Substitutions in a minibinder against an archaeal RNA 2',3'-cyclic phosphodiesterase

The starting design was a 74-residue helical minibinder set against strands and loops of the RNA 2',3'-cyclic phosphodiesterase from Methanothermobacter thermautotrophicus. All structures and binding effects described here were predicted, and none was measured.

Target sequence: MKVRAFLAVDLDEGLRDHVSRIQDTLKSADAQVKFVEPENLHFTLKFFGDVGEGKLRRIENVVRDTLRGYEPFEISIRGAGVFPNPRYIRVVWLGVENPETFSDLQRSLDMEFVKMGFRPERDYVPHLTVGRVKGPRNRDKLAELIGELQNVEVGSMRVSEVSLKRSELTPAGPIYTDMEVFRL

Starting design: QRSRSDRELVRQFRRFFEKFQRAFDGGGQFDENAVFREFAEIEREFGGSELFERLMRAFAADDEALRRLLRELE

Predicted complex (target, then binder):
Amino acid sequence: MKVRAFLAVDLDEGLRDHVSRIQDTLKSADAQVKFVEPENLHFTLKFFGDVGEGKLRRIENVVRDTLRGYEPFEISIRGAGVFPNPRYIRVVWLGVENPETFSDLQRSLDMEFVKMGFRPERDYVPHLTVGRVKGPRNRDKLAELIGELQNVEVGSMRVSEVSLKRSELTPAGPIYTDMEVFRL
Amino acid sequence: QRSRSDRELVRQFRRFFEKFQRAFDGGGQFDENAVFREFAEIEREFGGSELFERLMRAFAADDEALRRLLRELE
Repeated sequence: MKVRAFLAVDLDEGLRDHVSRIQDTLKSADAQVKFVEPENLHFTLKFFGDVGEGKLRRIENVVRDTLRGYEPFEISIRGAGVFPNPRYIRVVWLGVENPETFSDLQRSLDMEFVKMGFRPERDYVPHLTVGRVKGPRNRDKLAELIGELQNVEVGSMRVSEVSLKRSELTPAGPIYTDMEVFRL
Repeated sequence: QRSRSDRELVRQFRRFFEKFQRAFDGGGQFDENAVFREFAEIEREFGGSELFERLMRAFAADDEALRRLLRELE
């Protein structure tokens, strides 16, 4: 049995309301955006795709072993951006101002995942996806609102846990389930 | 008749879009870093061309519009 798995750091619960208010501001554009539910907001460290139980167990061991080299650290979430660009928005995200330790952790993990046969992550930069654009309606208004948020200060959080998650699509939308939580 | 450069752009954009779609269709989580990196490479090499802009407009409109355009350019 294979599951669709990824490794992530969840957005701190103390920041959910602020990000939700930013999402509410963007909703006023009346654009075709599927916003990420506040409880699902996260920073992806690695996406594994569909993996079997044996490989999941090896992933868990890699995470556990790698995290022994790290202590909890702070990140500051600041600024809004888009992919691929403001004329053709498909993804809306919030950035990390001080990404260096987060990126170093990701690199350490990725080095071990590559030994297991996963593709390397080049030029990793952490980001928080808050919405995905599904169509063209009012895209210019959406871009304008995002531009007003390009320097928004969301807040700081402590990175103290990494979660191995499964993703399952249901009629009500995607459900993320923690398969294992690892502490720094 | 399409130039060698145009055929390469279409090939690269198709590969990028297939990755984007698998991620999007897979329950709302996808390998965003890989998708962002691949797009940056296409934009660096082909950005500013008329075909690139046409592909971008279709991509931004919806997935079916882009699928239709890619089939048309095959």

Binder Phe16, Phe20, Val35, Phe36 and Phe39 clustered around target Phe83, while helix 3 lay across target Pro84, Tyr88 and Arg90. The binder's first loop reached target Phe6, Phe47 and Tyr176. Binder Glu32, Glu53 and Asp63 formed salt bridges with target Arg132, Arg87 and Arg90, respectively.

1. R37E/F39Y scored above the start and became the working design. Binder Arg37 had rested against target Arg122. Glu37 kept that contact and added a salt bridge to target Arg119, though near the like-charged Glu121. Binder Tyr39 retained the packing on target Phe83 and Pro84 and hydrogen-bonded to Asn85. Better charge matching or the new hydroxyl may have helped.

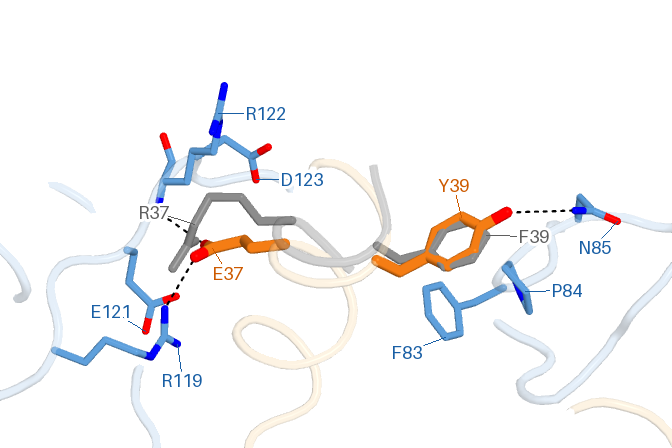
R37E/F39Y, with old side chains in gray, new ones in orange, and target residues including Phe83, Asn85, Arg119 and Arg122 in blue. Throughout, dashed lines are the polar contacts of just the one model drawn; the discussion ignores those that don't recur across predictions.

2. G28L/E32Q weakened the modelled interaction and was discarded. Binder Leu28 gained packing against target Arg4. The neutral binder Gln32 still hydrogen-bonded to target Thr129 but lost the His127 bond and Arg132 salt bridge, a plausible source of the decline.

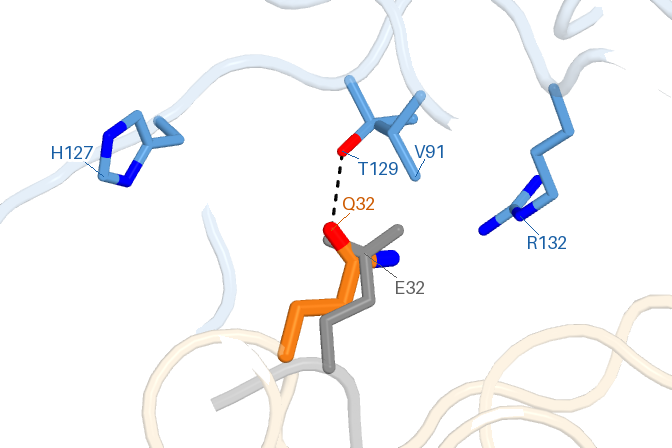
E32Q beside target His127, Thr129 and Arg132.

3. Q29S/A61D scored slightly above the working design and was kept. Binder Ser29 gave up the glutamine's contacts with target Phe6, His42, Thr44, Phe47 and Tyr176, bonding instead to Ser167. Binder Asp61 formed a salt bridge with target Arg139, which alanine had only grazed, perhaps offsetting those losses.

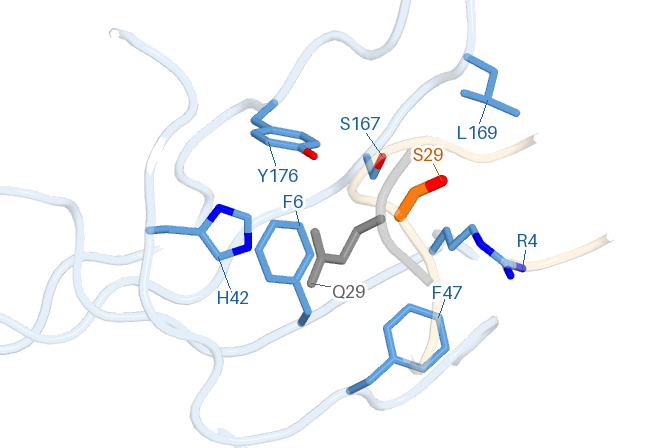
Q29S among target Phe6, His42, Phe47, Ser167 and Tyr176.

4. F20W/G26D/R57E left the modelled interaction about the same and was not adopted. Binder Trp20 extended the packing from target Arg90 to Phe83 and Val91, and binder Asp26 paired with target Arg4. Binder Glu57 lay against target Tyr88, as arginine had. The added contacts brought no evident net benefit.

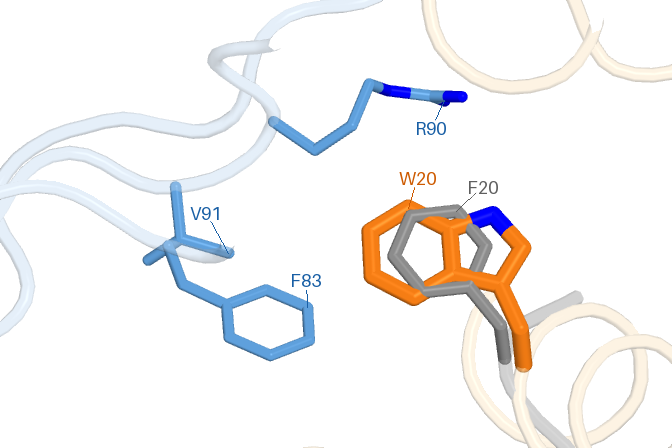
F20W against target Phe83, Arg90 and Val91.

5. F20Y/V35N scored below the working design and was dropped. Binder Tyr20 added a hydrogen bond to target Arg90, but binder Asn35 largely lost the valine's contact with target Phe83. A polar amide probably suited this hydrophobic patch poorly.

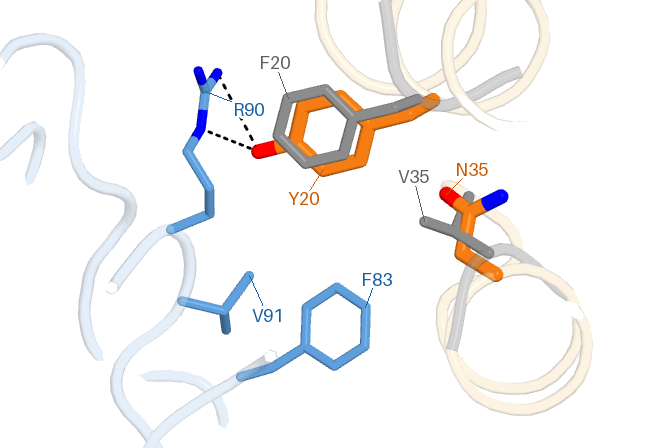
F20Y/V35N near target Phe83, Arg90 and Val91.

6. With G26D/R57E, the modelled interaction was essentially unchanged, and the working design stood. Binder Asp26 made no salt bridge this time, and binder Glu57 stayed on target Tyr88. Comparison with round 4 suggested that Trp20 had added little in that setting.

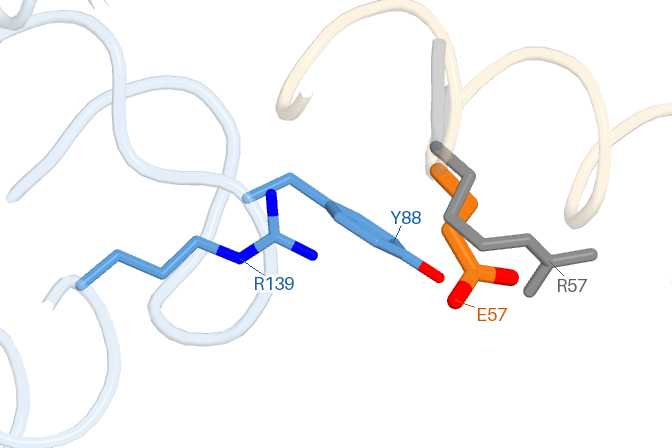
R57E beside target Tyr88 and Arg139.

7. G28I/N33Y/E37T gave a weaker modelled interaction and was rejected. Binder Ile28 gained packing around target Phe6, and binder Tyr33 spread along the target loop from Glu121 to Tyr124. Binder Thr37, however, lost the glutamate's salt bridge to target Arg119 and its bond to the Arg122 backbone, which may have outweighed the gains.

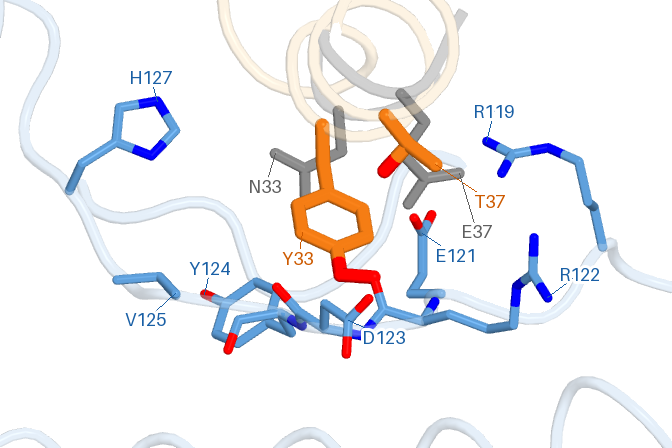
N33Y/E37T along target Arg119, Glu121, Arg122, Asp123 and Tyr124.

8. F20W/E53D scored about level with the working design and was set aside. Binder Trp20 again reached target Phe83 and Val91. The shorter binder Asp53 lost the salt bridge to target Arg87 and the hydrogen bond to Tyr88. The effects may have cancelled, or both may have been small.

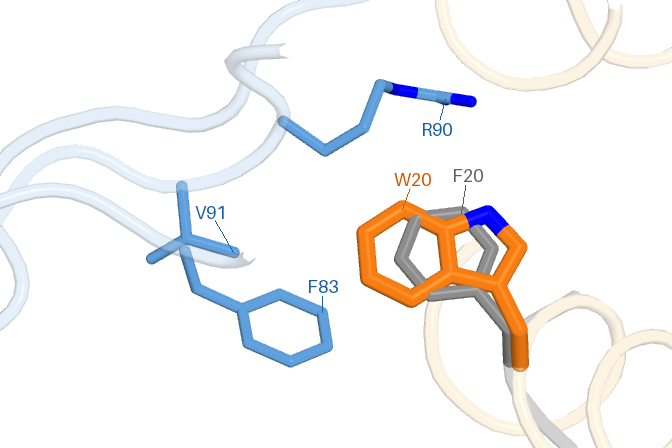
F20W with target Phe83, Arg90 and Val91.

9. E37W/M56F/R57V scored far below the working design and was discarded. Binder Trp37 lacked the salt bridge to target Arg119. Binder Phe56 met target Asn85 and Arg87, whereas methionine had covered Pro84 and Tyr88, and binder Val57 lost hold of target Tyr88. Disturbing charge pairing and packing together could account for the large drop.

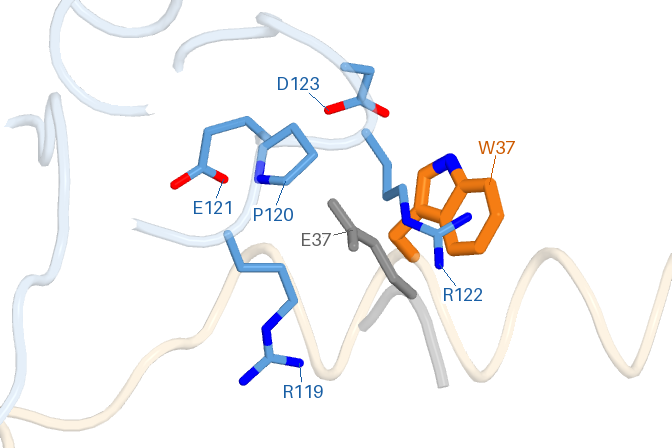
E37W near target Arg119, Arg122 and Asp123.

10. F20W/F24M/F30G strengthened the modelled interaction and was carried forward. Binder Trp20 spanned target Phe83, Arg90 and Val91, while binder Met24 kept only target Arg132 among the phenylalanine's partners. Removing the binder's Phe30 ring ended its packing against that arginine, which now bonded to the backbone of binder Gly28. Since Trp20 had brought no clear gain earlier, a less crowded, more flexible loop may have contributed.

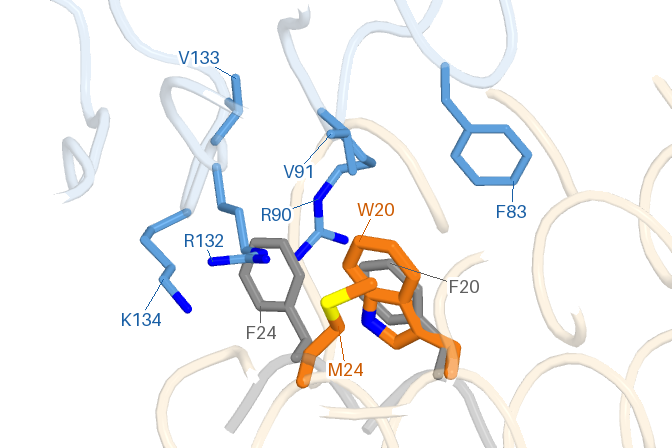
F20W/F24M against target Phe83, Arg90, Val91 and Arg132.

11. A34E/R57L/F59L scored below the new working design and was not kept. Binder Glu34 gained a salt bridge to target Arg119, and binder Leu57 remained on target Tyr88. Binder Leu59 preserved its backbone bond to target Arg90 but lost the ring's packing against Phe83, Pro84 and Arg90, the likeliest cost.

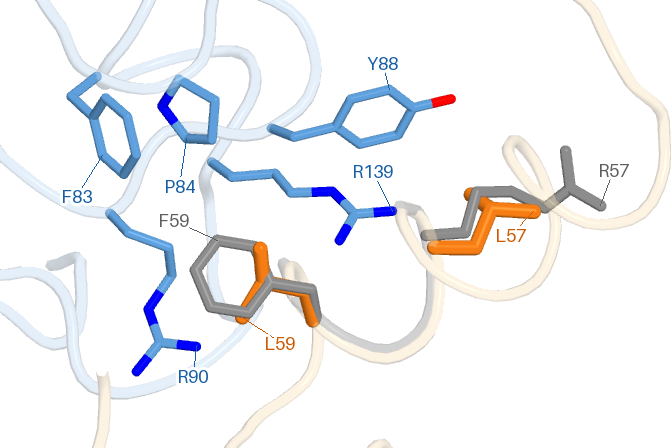
R57L/F59L beside target Phe83, Pro84, Tyr88 and Arg90.

12. N33Q/R57E made no appreciable difference to the modelled interaction and was left out. Binder Gln33 traded a hydrogen bond to target Glu121 for packing there and a bond to the Asp123 backbone, apparently an even exchange. Binder Glu57 only brushed target Tyr88.

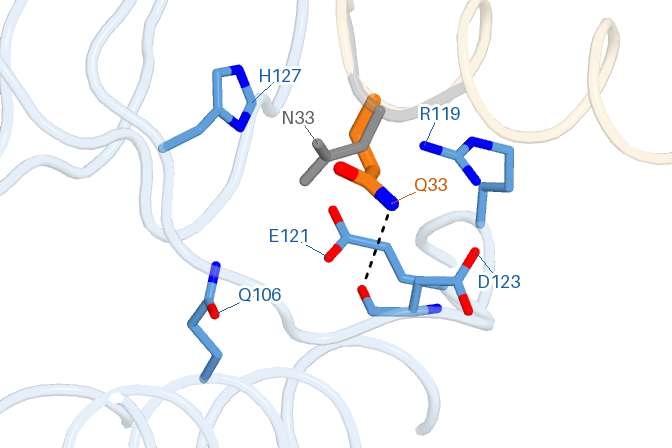
N33Q near target Glu121 and Asp123.

13. F16V/F59E made the modelled interaction far weaker and was rejected. Binder Phe16 and Phe59 had both contacted target Phe83, with Phe59 also covering target Pro84 and Arg90. The variant could not be placed reliably, so its contacts were unknown. Removing both rings and introducing a charge plausibly disrupted the hydrophobic cluster.

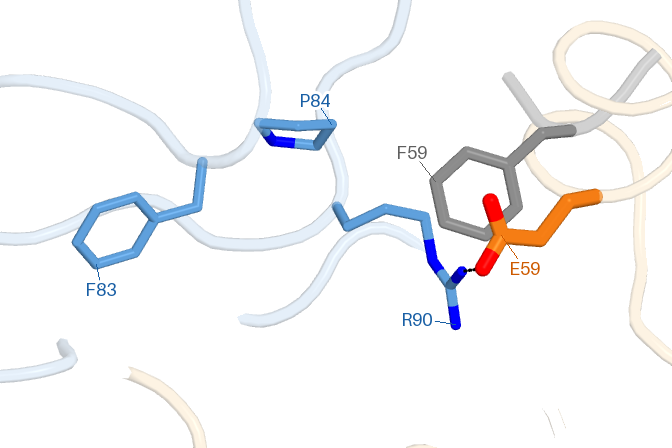
F59E with target Phe83, Pro84 and Arg90.

14. G30Q/Y39F scored below the working design, which was retained. Unlike glycine, binder Gln30 lay against target Phe6 and Phe47 and bonded to Ser167 and Tyr176. Binder Phe39 kept its packing but lost the bond to target Asn85. Either that loss or rearrangement of the binder loop could have been responsible.

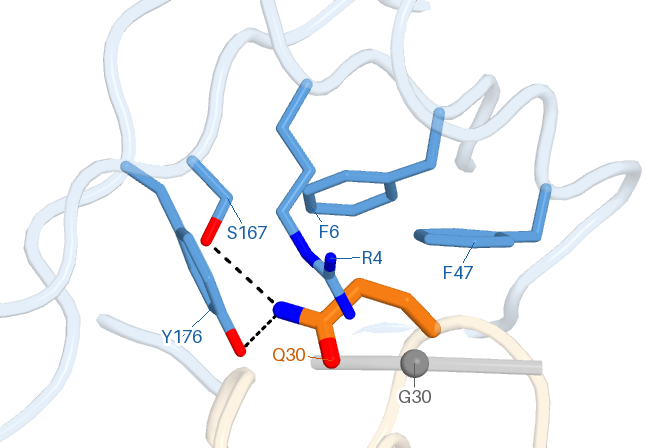
G30Q among target Phe6, Phe47, Ser167 and Tyr176.

15. After G26Y/G30K/R57I, the modelled interaction was weaker, and the variant was dropped. Binder Tyr26 reached target Lys34 and Lys134, and binder Ile57 stayed on target Tyr88. Binder Lys30 contacted target His42 and Tyr176 but brought positive charge near Arg132, which lost its contacts with binder Met24 and Gly28. Together with round 14, this suggested that long side chains fitted poorly at binder position 30.

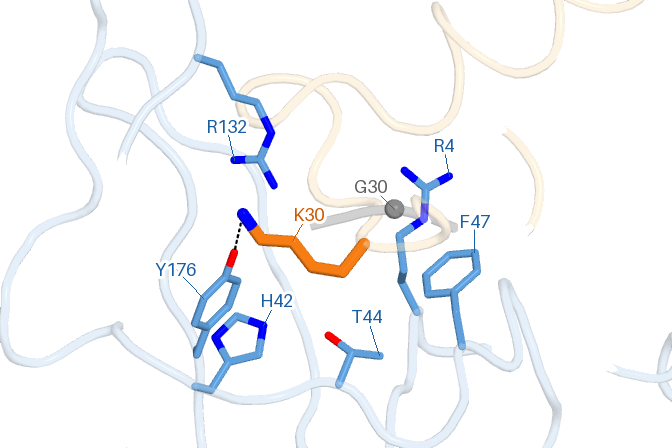
G30K near target His42, Arg132 and Tyr176.

16. A23E/N33R/D61E scored far below the working design and was discarded. Binder Glu23 and Arg33 gained salt bridges to target Arg4 and Glu121, respectively, but binder Glu61 lost the aspartate's bridge to target Arg139. Binder Met24 and Gly28 again disengaged from target Arg132. These mixed changes did not fully explain so large a decline.

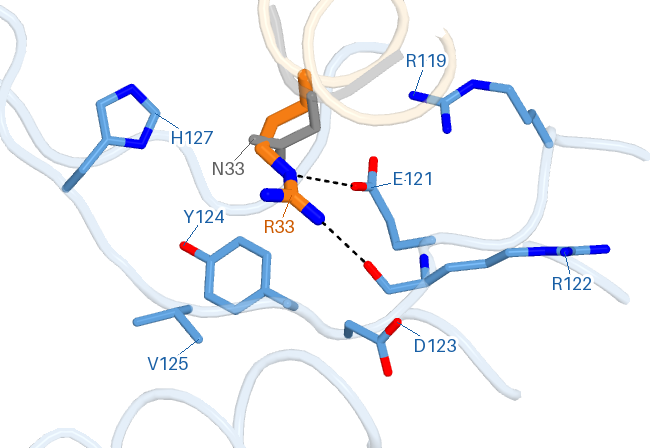
N33R beside target Glu121, Arg122 and Tyr124.

17. M56L/R57E/D62G slightly strengthened the modelled interaction and was adopted. Binder Leu56 kept the packing against target Pro84 and Tyr88, and binder Glu57 that against Tyr88. Binder position 62 remained peripheral, and binder Tyr39 lost its bond to target Asn85. The contacts offered no clear explanation for the gain.

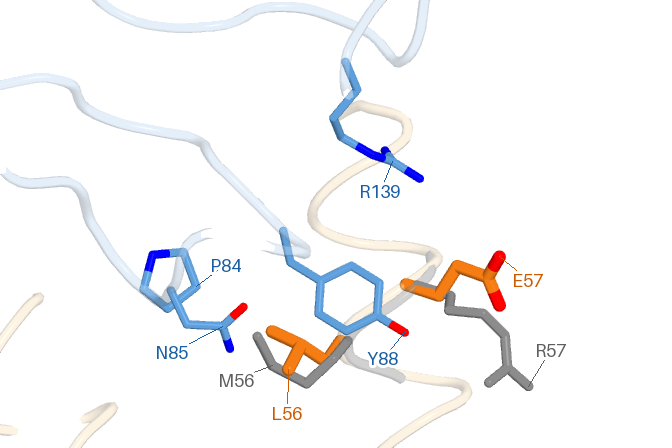
M56L/R57E near target Pro84, Tyr88 and Arg139.

The design from round 17 was the best overall. It scored far above the start, had a confidently predicted interface, and carried F20W/F24M/Q29S/F30G/R37E/F39Y/M56L/R57E/A61D/D62G.

Final design: QRSRSDRELVRQFRRFFEKWQRAMDGGGSGDENAVFEEYAEIEREFGGSELFERLLEAFADGDEALRRLLRELE

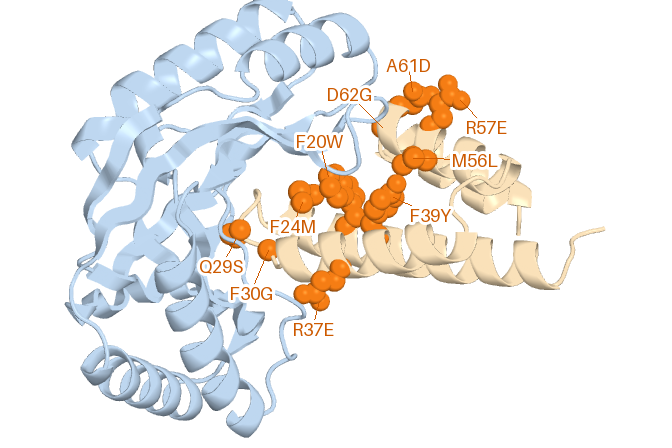
The final complex, with the target in pale blue, the binder in pale orange and side chains differing from the start as orange spheres.

The predictions favored a hydrophobic cluster over target Phe83, Pro84, Arg90 and Val91, supplied by aromatic rings at binder positions 16, 20, 36, 39 and 59, valine at 35, and leucine or methionine at 56. Around it, they favored acidic binder residues facing target arginines: Glu32 with Arg132, Asp31 and Glu37 with Arg119, Asp61 with Arg139, and Asp63 with Arg90. The binder's first loop fared best with small residues (Gly28, Ser29 and Gly30), while binder position 57 tolerated either charge. Because substitutions came in groups, these individual preferences remain inferences.

The predictions disfavored variants that removed the binder's rings at 16 or 59, made 35 polar, removed the charge at 32 or 37, lengthened Asp61, or put larger side chains at 28 or 30. New peripheral contacts generally failed to compensate when the central packing or established charge pairs were disturbed.